Designing a minibinder against a GIY-YIG nuclease family protein

How can a small helical protein hold on to a surface that mixes charged groups with greasy ones? Charges give up favorable contact with water when they meet a partner, while nonpolar side chains must fit the shapes they cover. The target here, a GIY-YIG nuclease family protein from Actinomycetes, poses both problems to a 90-residue minibinder.

Target sequence: MTATLPTGPILTVGRLGSLPGAAGRYFHQSLFEAIPWSRRWIFDDADIVTAIYLISDSQDRLRWLGQVNRNDGLPGRLAQHHTSPTKRAVFAKIRILHLADWTPPEAIDTIEGRCADLLQIRQSMRPRVWPSASAWPELVV

Starting binder: MSIEEIERMFRRSVRRLRRLIRRVEDADDEELELAYRFMVSLAQVFLNDFARFAAEFSDNPEVQRLLRRFFGEAIEKVREFLRRYRRRRR

This is the structural model for those sequences.
């Protein structure tokens, strides 16, 4: 039995532009010009250790929302995804919301949830329990 | 945050810049432009962290010495990257 990956919204400029606010004081940089999946090796050198990443298909539809923290590293997470034939079939582009290296892990979880809310996927893409926005008061507007 | 954690964070930030320098040597044109994008992005992250910690620890001479050291290192890496990048773009 082959599980299918859910398909999320198209990552328009407007949707992407809303995401830095989710990071609040932990925002460092957005890398929203898409990086082709075939060029993911660049992350071996960039050593991004705290981030929310978005993977889309070739039509810019969101296929995966994920995070990295100091324990996992982005290269390891992307390599793990690449072992899945289902993911290889659809993953085409990577975008990064780069967070401060000192971001607490619990804040990263909340930021991911806030991104999911802004992308309107909290209920619709593969079930992941994200904390509510209020779980980290420094992020509540 | 301990001074050891601060040092580790900035050492990582400088290491990121150093690693990108190596890409310039063997990159094709597309890879070279991607490396440039990341150099700019990661240098901005370094400066954001630098400014924050310089202000937050303004009264801590040990942290200030650390910051000055890493700033010097970061500048050297950016200059080296740009020198190699300009040579490749000629």
């Amino acid at each position: 039995m082959t599980a299918t990956l859910p398909t999320g919204p198209i990552l328009t400029v407007g949707r992407l532009g809303s995401l830095p606010g989710a990071a609040g004081r932990y925002f460092h940089q957005s890398l929203f010009e898409a990086i082709p999946w075939s060029r993911r090796w660049i992350f071996d050198d960039a050593d991004i250790v705290t981030a929310i990443y978005l993977i889309s298909d070739s039509q810019d539809r969101l296929r995966w929302l994920g995070q990295v923290n100091r324990n996992d590293g982005l290269p390891g997470r992307l390599a793990q995804h690449h072992t899945s034939p289902t993911k290889r079939a659809v993953f085409a582009k990577i975008r990064i919301l780069h967070l401060a290296d000192w971001t607490p892990p619990e804040a990263i979880d909340t930021i991911e949830g806030r991104c999911a809310d802004l992308l309107q996927i909290r209920q619709s893409m593969r079930p992941r329990v994200w904390p509510s926005a209020s779980a980290w008061p420094e992020l509540v507007v | 945050m301990s001074i050891e954690e601060i040092e580790r964070m900035f050492r990582r930030s400088v290491r990121r810049l150093r690693r990108l320098i190596r890409r310039v040597e063997d990159a094709d044109d597309e890879e070279l432009e991607l490396a440039y994008r990341f150099m700019v992005s990661l240098a901005q992250v370094f400066l954001n962290d630098f400014a924050r910690f310089a202000a937050e620890f303004s009264d801590n001479p040990e942290v200030q010495r650390l910051l000055r050291r890493f700033f010097g290192e970061a500048i050297e890496k950016v200059r080296e990257f740009l020198r190699r990048y300009r040579r490749r773009r000629r």

All structures and changes in binding described here come from computation, not from experiment. Each variant is compared with the reference, the best design up to that point, which is initially the starting binder. Replacements and positions always belong to the binder, and target residues are identified as such.

1. Q: In the binder's first helix, R12 forms a salt bridge with target D47 and lies against target V49. What follows from R to Y at position 12? A: Predicted binding is weaker. Y12 hydrogen-bonds to D47 and its backbone, but the salt bridge and V49 contact disappear, and binder M9 and R16 also lose contacts. A neutral hydrogen bond probably cannot stand in for the charge pair.

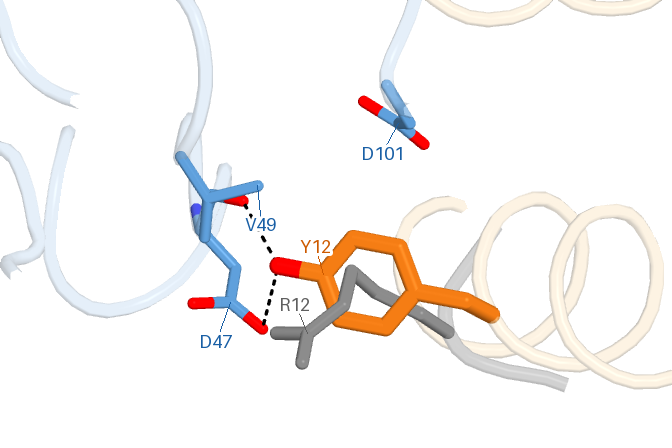
R to Y at position 12 with target D47, V49 and D101, showing the old side chain in gray, the new in orange and target residues in blue. Only one of the repeated predictions is pictured each time, with dashes for its possible hydrogen bonds; some don't hold up in repeat predictions, and the text doesn't count them.

2. Q: One turn along, R16 hydrogen-bonds to the backbone of target A46 and D47 and pairs with target D101. How does R to K at position 16 fare? A: It is predicted to bind much worse, and no reliable bound arrangement emerges. Lysine keeps the charge, so the likely loss is arginine's broad guanidinium group, which can donate hydrogen bonds in several directions.

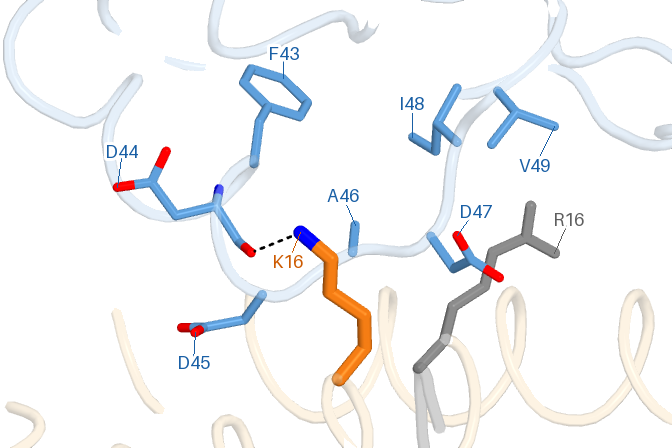
R to K at position 16, with target residues F43 through V49.

3. Q: In the second helix, V45 rests against H28 and H98 on the target's strands. What does V to S at position 45 do? A: It is predicted to impair binding severely. The binder's placement becomes uncertain, perhaps because small, polar serine cannot supply valine's nonpolar cover for the histidine rings.

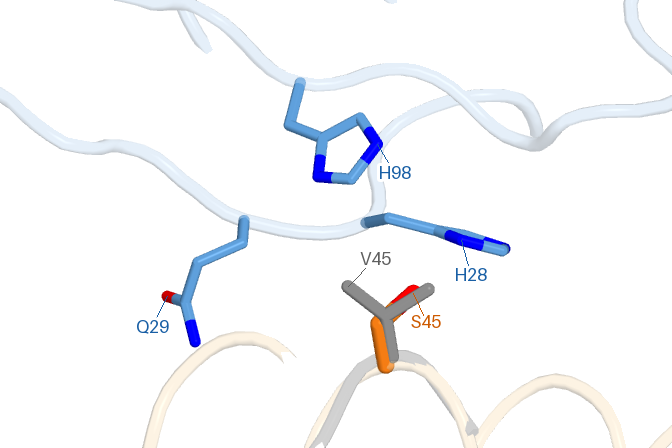
V to S at position 45, laid onto the earlier design's pose, with target H28, Q29 and H98.

4. Q: Binder E30 forms a salt bridge with target R39, and binder N48 grazes target H28. What comes of E to F at position 30 with N to L at position 48? A: Predicted binding is weaker, with no dependable model of the complex. Removing the charge pair could be responsible, but the two replacements cannot be judged separately.

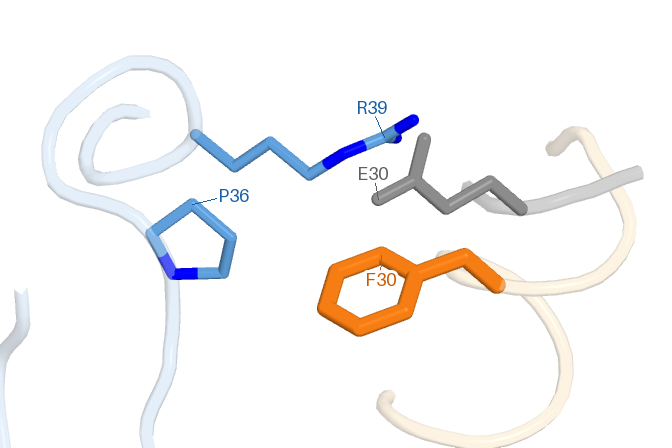
E to F at position 30, with target P36 and R39.

5. Q: Binder R19 hydrogen-bonds to the backbone of target D44 and leans on target D45. What is the effect of R to Y at position 19? A: The variant is predicted to bind far worse and has no well-defined pose. This acidic helix plausibly suits a flexible cation better than a rigid, neutral ring.

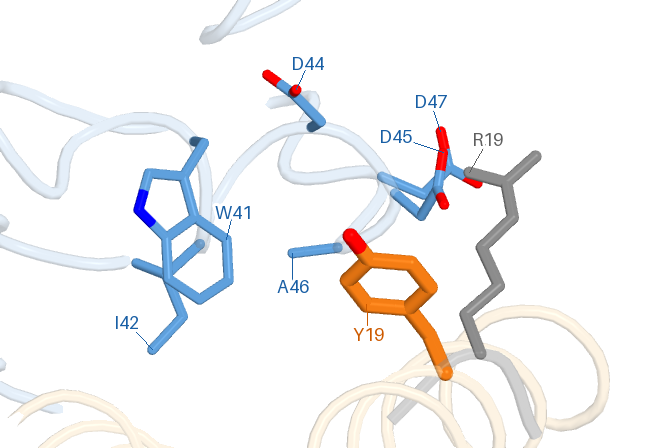
R to Y at position 19, with target W41, I42 and D44 through D47.

6. Q: Binder E31 pairs with target R39 and touches target W41. What happens with E to D at position 31? A: Predicted binding is much stronger, and this variant becomes the reference. D31 keeps both partners. Elsewhere, binder M1, L34 and V45 gain contacts with target W102, W41 and Q29 respectively, while binder F53 eases away from W102. The shorter acid may let the helix settle closer, though the contacts do not fully explain so large a gain.

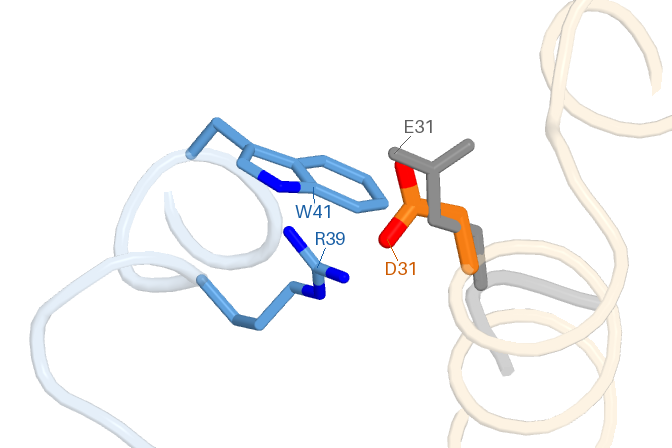
E to D at position 31, with target R39 and W41.

7. Q: Binder R23 lies against target W41 and forms a salt bridge with target D45. How does R to Q at position 23 compare? A: It is predicted to impair binding greatly, leaving the docking in doubt. Glutamine is shorter and neutral, so it probably gives up both the attraction to the acid and the reach along the tryptophan ring.

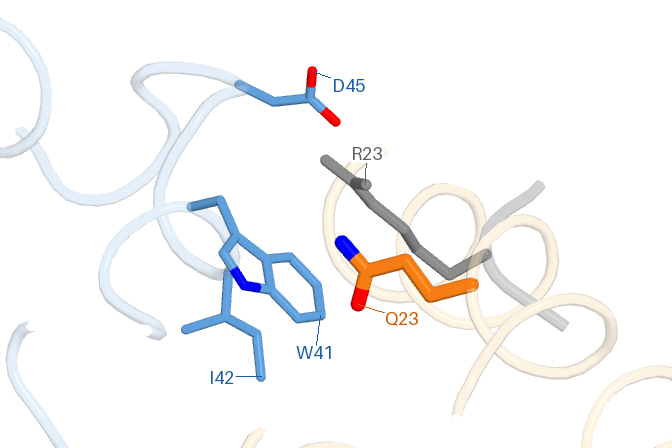
R to Q at position 23, with target W41, I42 and D45.

8. Q: Binder F53 now only brushes target W102. What results from F to K at position 53? A: Predicted binding is far weaker. K53 finds no lasting partner, binder M1 loses W102, and binder R16 gains contact with target D47. These shifts explain little; phenylalanine may also support the binder's own fold.

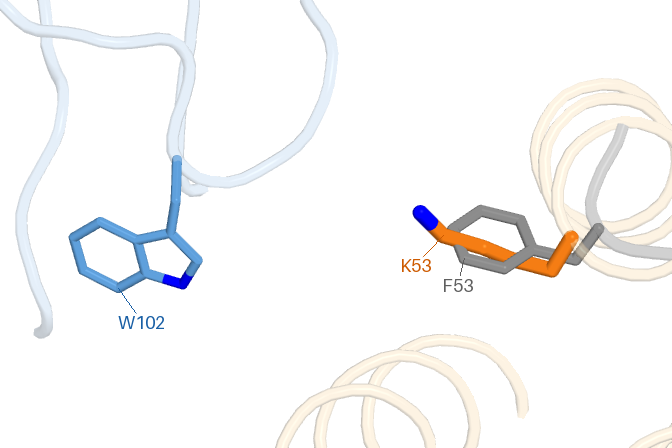
F to K at position 53, with target W102.

9. Q: Binder R15 forms a salt bridge with target D47. What does R to Y at position 15 bring? A: The variant is predicted to bind worse. Y15 hardly reaches D47. Binder R19 gains a salt bridge with target D45, and binder D49 and F53 meet target W102, but these apparently do not repay the lost charge pair.

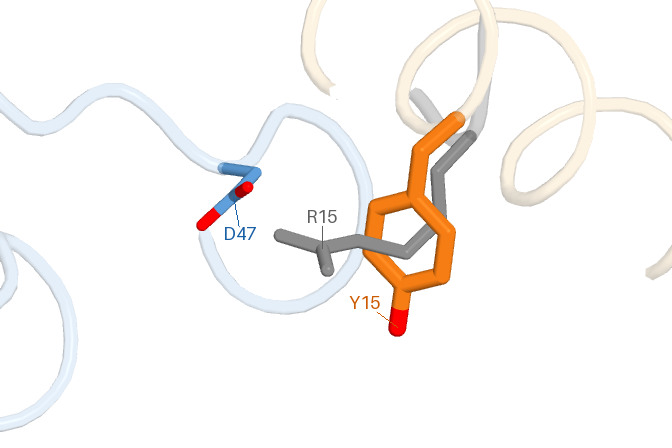
R to Y at position 15, with target D47.

10. Q: Binder R37 meets target E33 through a salt bridge and a hydrogen bond to its backbone. What follows from R to E at position 37? A: Predicted binding is much weaker. Both bonds vanish and E37 sits near E33, so attraction presumably turns into repulsion. Binder L34 also trades target W41 for I35.

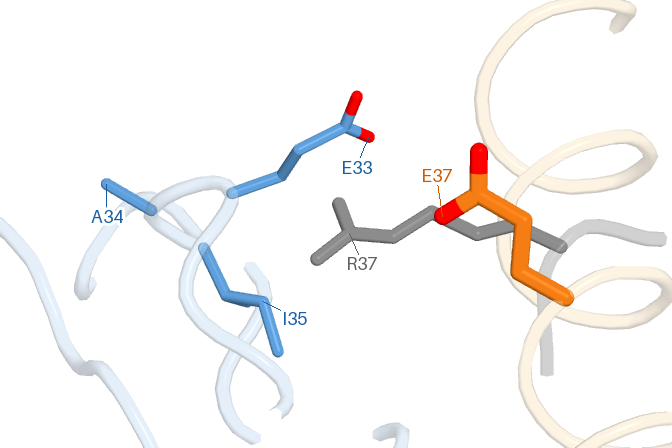
R to E at position 37, with target E33, A34 and I35.

11. Q: Binder R16 ties together target A46, D47 and D101, and binder L42 touches A46. How do R to Y at position 16 and L to K at position 42 fare together? A: They are predicted to impair binding. Y16 hydrogen-bonds to the backbone of target I42, and K42 pairs with D47, while binder R12 and R15 lose their bridges to that acid. Despite new bridges from binder R19 and R23, the rearranged network seems poorer, though neither replacement can be singled out.

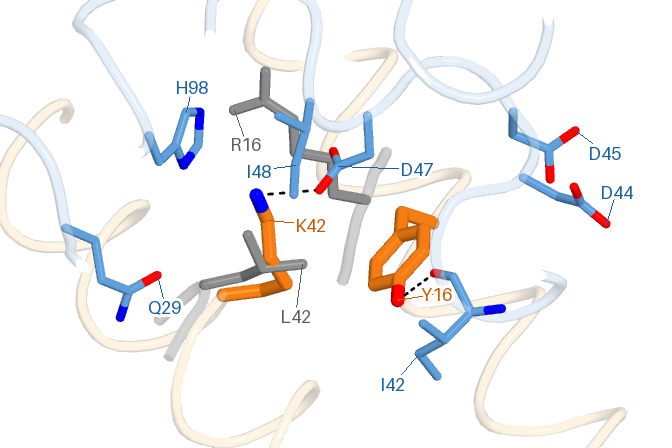
R to Y at position 16 and L to K at position 42, with target residues including I42, D44, D45 and D47.

12. Q: Binder F38 nestles among target L31, I35, I42, F43 and A46, while binder F53 skims target W102. What comes of F to Y at position 38 with F to I at position 53? A: The pair is predicted to bind far worse, and the complex cannot be modelled with confidence. Burying a hydroxyl in that greasy patch could be costly, but losing the ring at position 53 may matter as well.

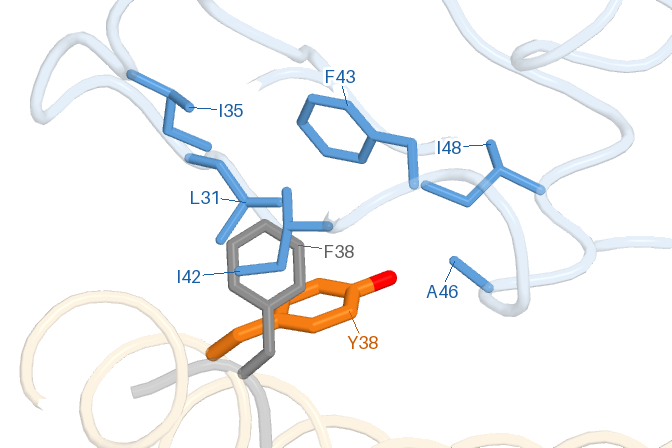
F to Y at position 38, with target L31, I35, I42, F43, A46 and I48.

13. Q: Binder N48 makes only glancing contact with target H28. What does N to Q at position 48 do? A: It is predicted to improve binding and joins D31 in the reference. Q48 lies against H28 and hydrogen-bonds to its backbone, probably because the extra methylene brings the amide within reach. Binder Q44, V45 and F53 also pick up contacts with target Q29, H98 and W102 respectively.

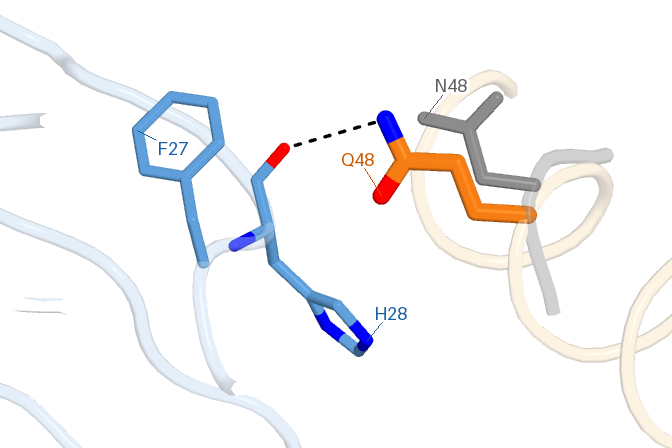
N to Q at position 48, with target F27 and H28.

14. Q: Binder R37 hydrogen-bonds to the backbone of target E33, and binder F38 occupies the nonpolar patch. What is the effect of R to E at position 37 with F to W at position 38? A: Predicted binding is far weaker. E37 again faces a like charge, while W38 stays in the patch, exchanging target I35 for I48. The charge reversal alone was very damaging in variant 10, so this says little about tryptophan.

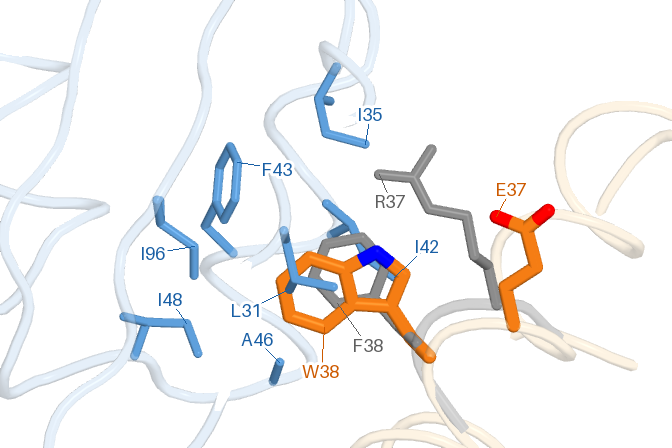
R to E at position 37 and F to W at position 38, with target residues including L31, I35, I42 and F43.

15. Q: Binder V45 touches target H28, Q29 and H98. What happens with V to W at position 45? A: The variant is predicted to bind much worse. W45 additionally reaches target L31 and I48 and hydrogen-bonds to Q29, but binder R12 loses a salt bridge with target D101, and binder D49 comes near that acid. The bulky ring may push the helices out of place. Together with serine's result, this suggests a compact nonpolar side chain fits best.

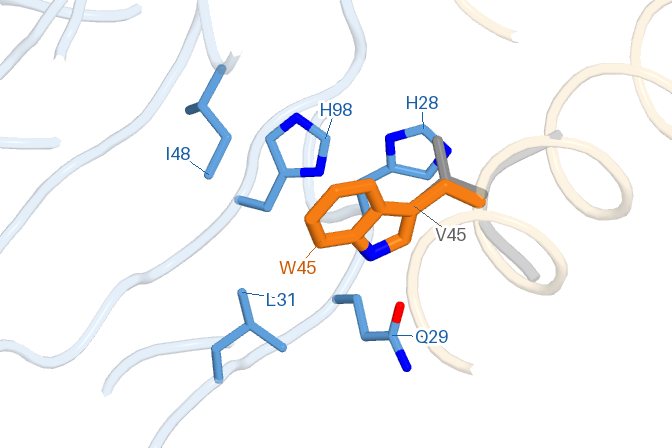
V to W at position 45, with target H28, Q29, L31, I48 and H98.

16. Q: Binder F38 still sits in the patch around target L31, I42 and F43. How does F to M at position 38 compare? A: Predicted binding is essentially unchanged, and the reference keeps phenylalanine. M38 retains the same neighbors except target I35, which binder L34 takes up. The patch seems to need nonpolar bulk more than an aromatic ring.

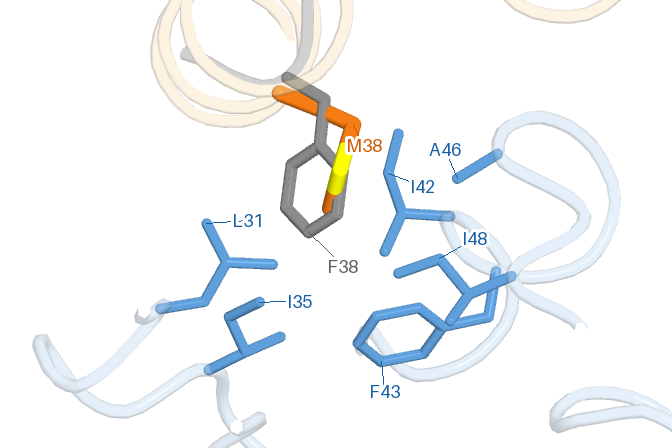
F to M at position 38, with target L31, I35, I42, F43, A46 and I48.

17. Q: Binder L34 lies against target R39, W41 and I42. What results from L to V at position 34? A: It is predicted to impair binding sharply. V34 keeps only I42, which binder L20 now also touches. Valine is probably too short to span these residues, and its branched shape is less suited to a helix.

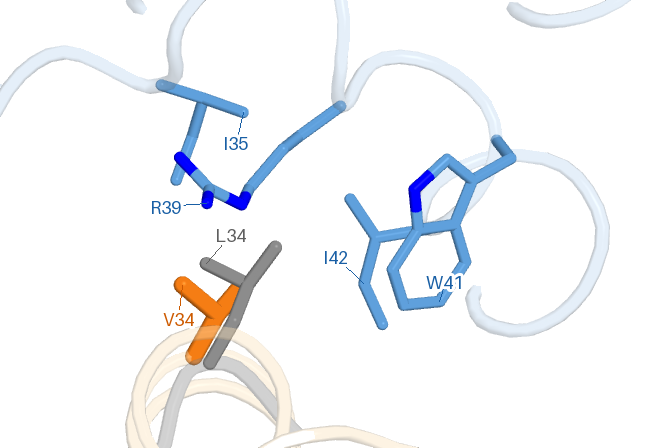
L to V at position 34, with target I35, R39, W41 and I42.

18. Q: Binder S13 has no persistent target contact, and binder S41 just skims target Q29 and L31. What follows from S to H at position 13 with S to H at position 41? A: Predicted binding is stronger, and both replacements enter the reference. H41 fits against target Q29, L31 and H98 and hydrogen-bonds to H98, although binder R52 now lies near the like charge of target R25. H13 makes no lasting contact. Filling space at position 41 is the more visible explanation, but neither replacement is tested alone.

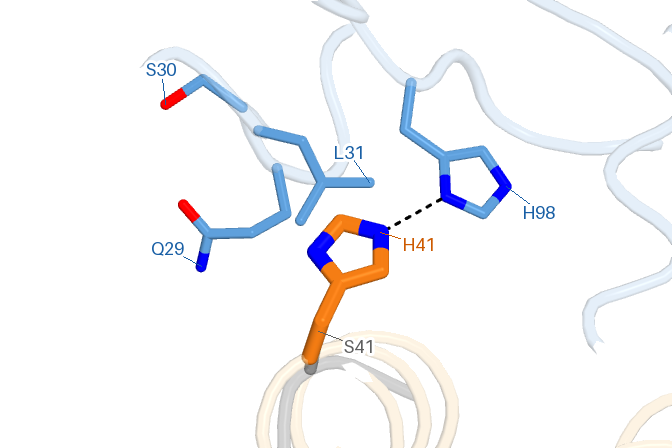
S to H at position 41, with target Q29, S30, L31 and H98.

19. Q: Binder L42 rests on target A46. What does L to M at position 42 bring? A: The variant is predicted to bind about as well, so leucine stays. M42 touches target H98 instead of A46, apparently swapping one modest contact for another.

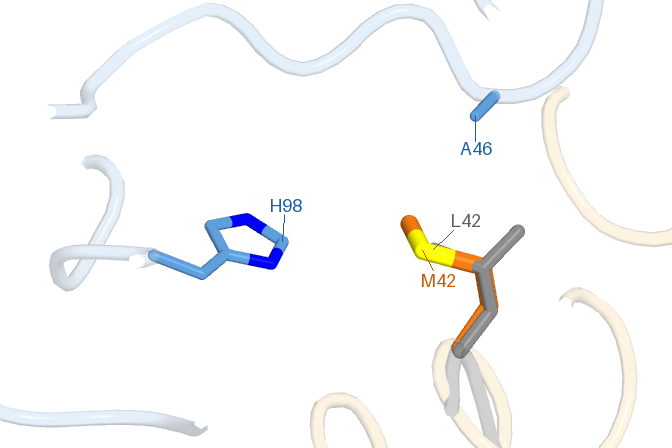
L to M at position 42, with target A46 and H98.

The best design overall is variant 18, which carries E to D at position 31, N to Q at position 48, and S to H at positions 13 and 41. Its modelled interface is confident, and it is predicted to bind much better than the starting binder.

Final binder: MSIEEIERMFRRHVRRLRRLIRRVEDADDEDLELAYRFMVHLAQVFLQDFARFAAEFSDNPEVQRLLRRFFGEAIEKVREFLRRYRRRRR

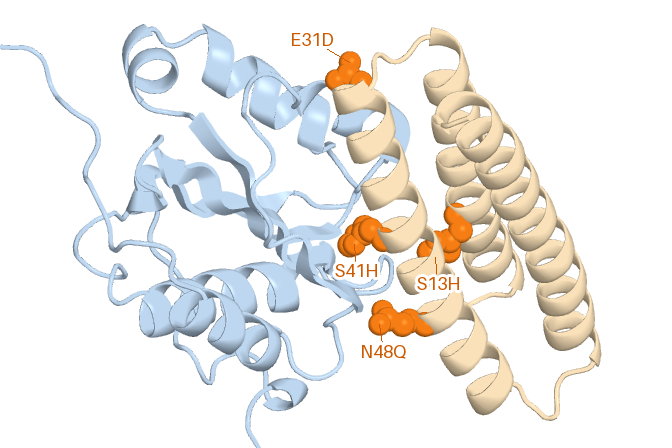
The whole final complex, with the target in pale blue, the binder in pale orange and side chains that differ from the start as orange spheres.

What does this target want from a binder? The predictions favor arginines at positions 12, 15, 16, 19 and 23, facing the target's acidic D44, D45, D47 and D101, and another at position 37 beside target E33. Opposite target R39 they favor acid, with aspartate preferred at position 31. The nonpolar center suits leucine at position 34, phenylalanine or methionine at 38, leucine or methionine at 42, and valine at 45. Along the target's strands, the favored design has glutamine at position 48 reaching the backbone of H28, and histidine at 41, introduced together with H13, meeting H98.

The predictions argue against exchanging those arginines for neutral residues, or even for lysine at position 16, and against placing an acid beside target E33. They also disfavor shortening L34, making position 45 polar or bulky, and putting lysine in place of F53, however slight its contact with the target appears.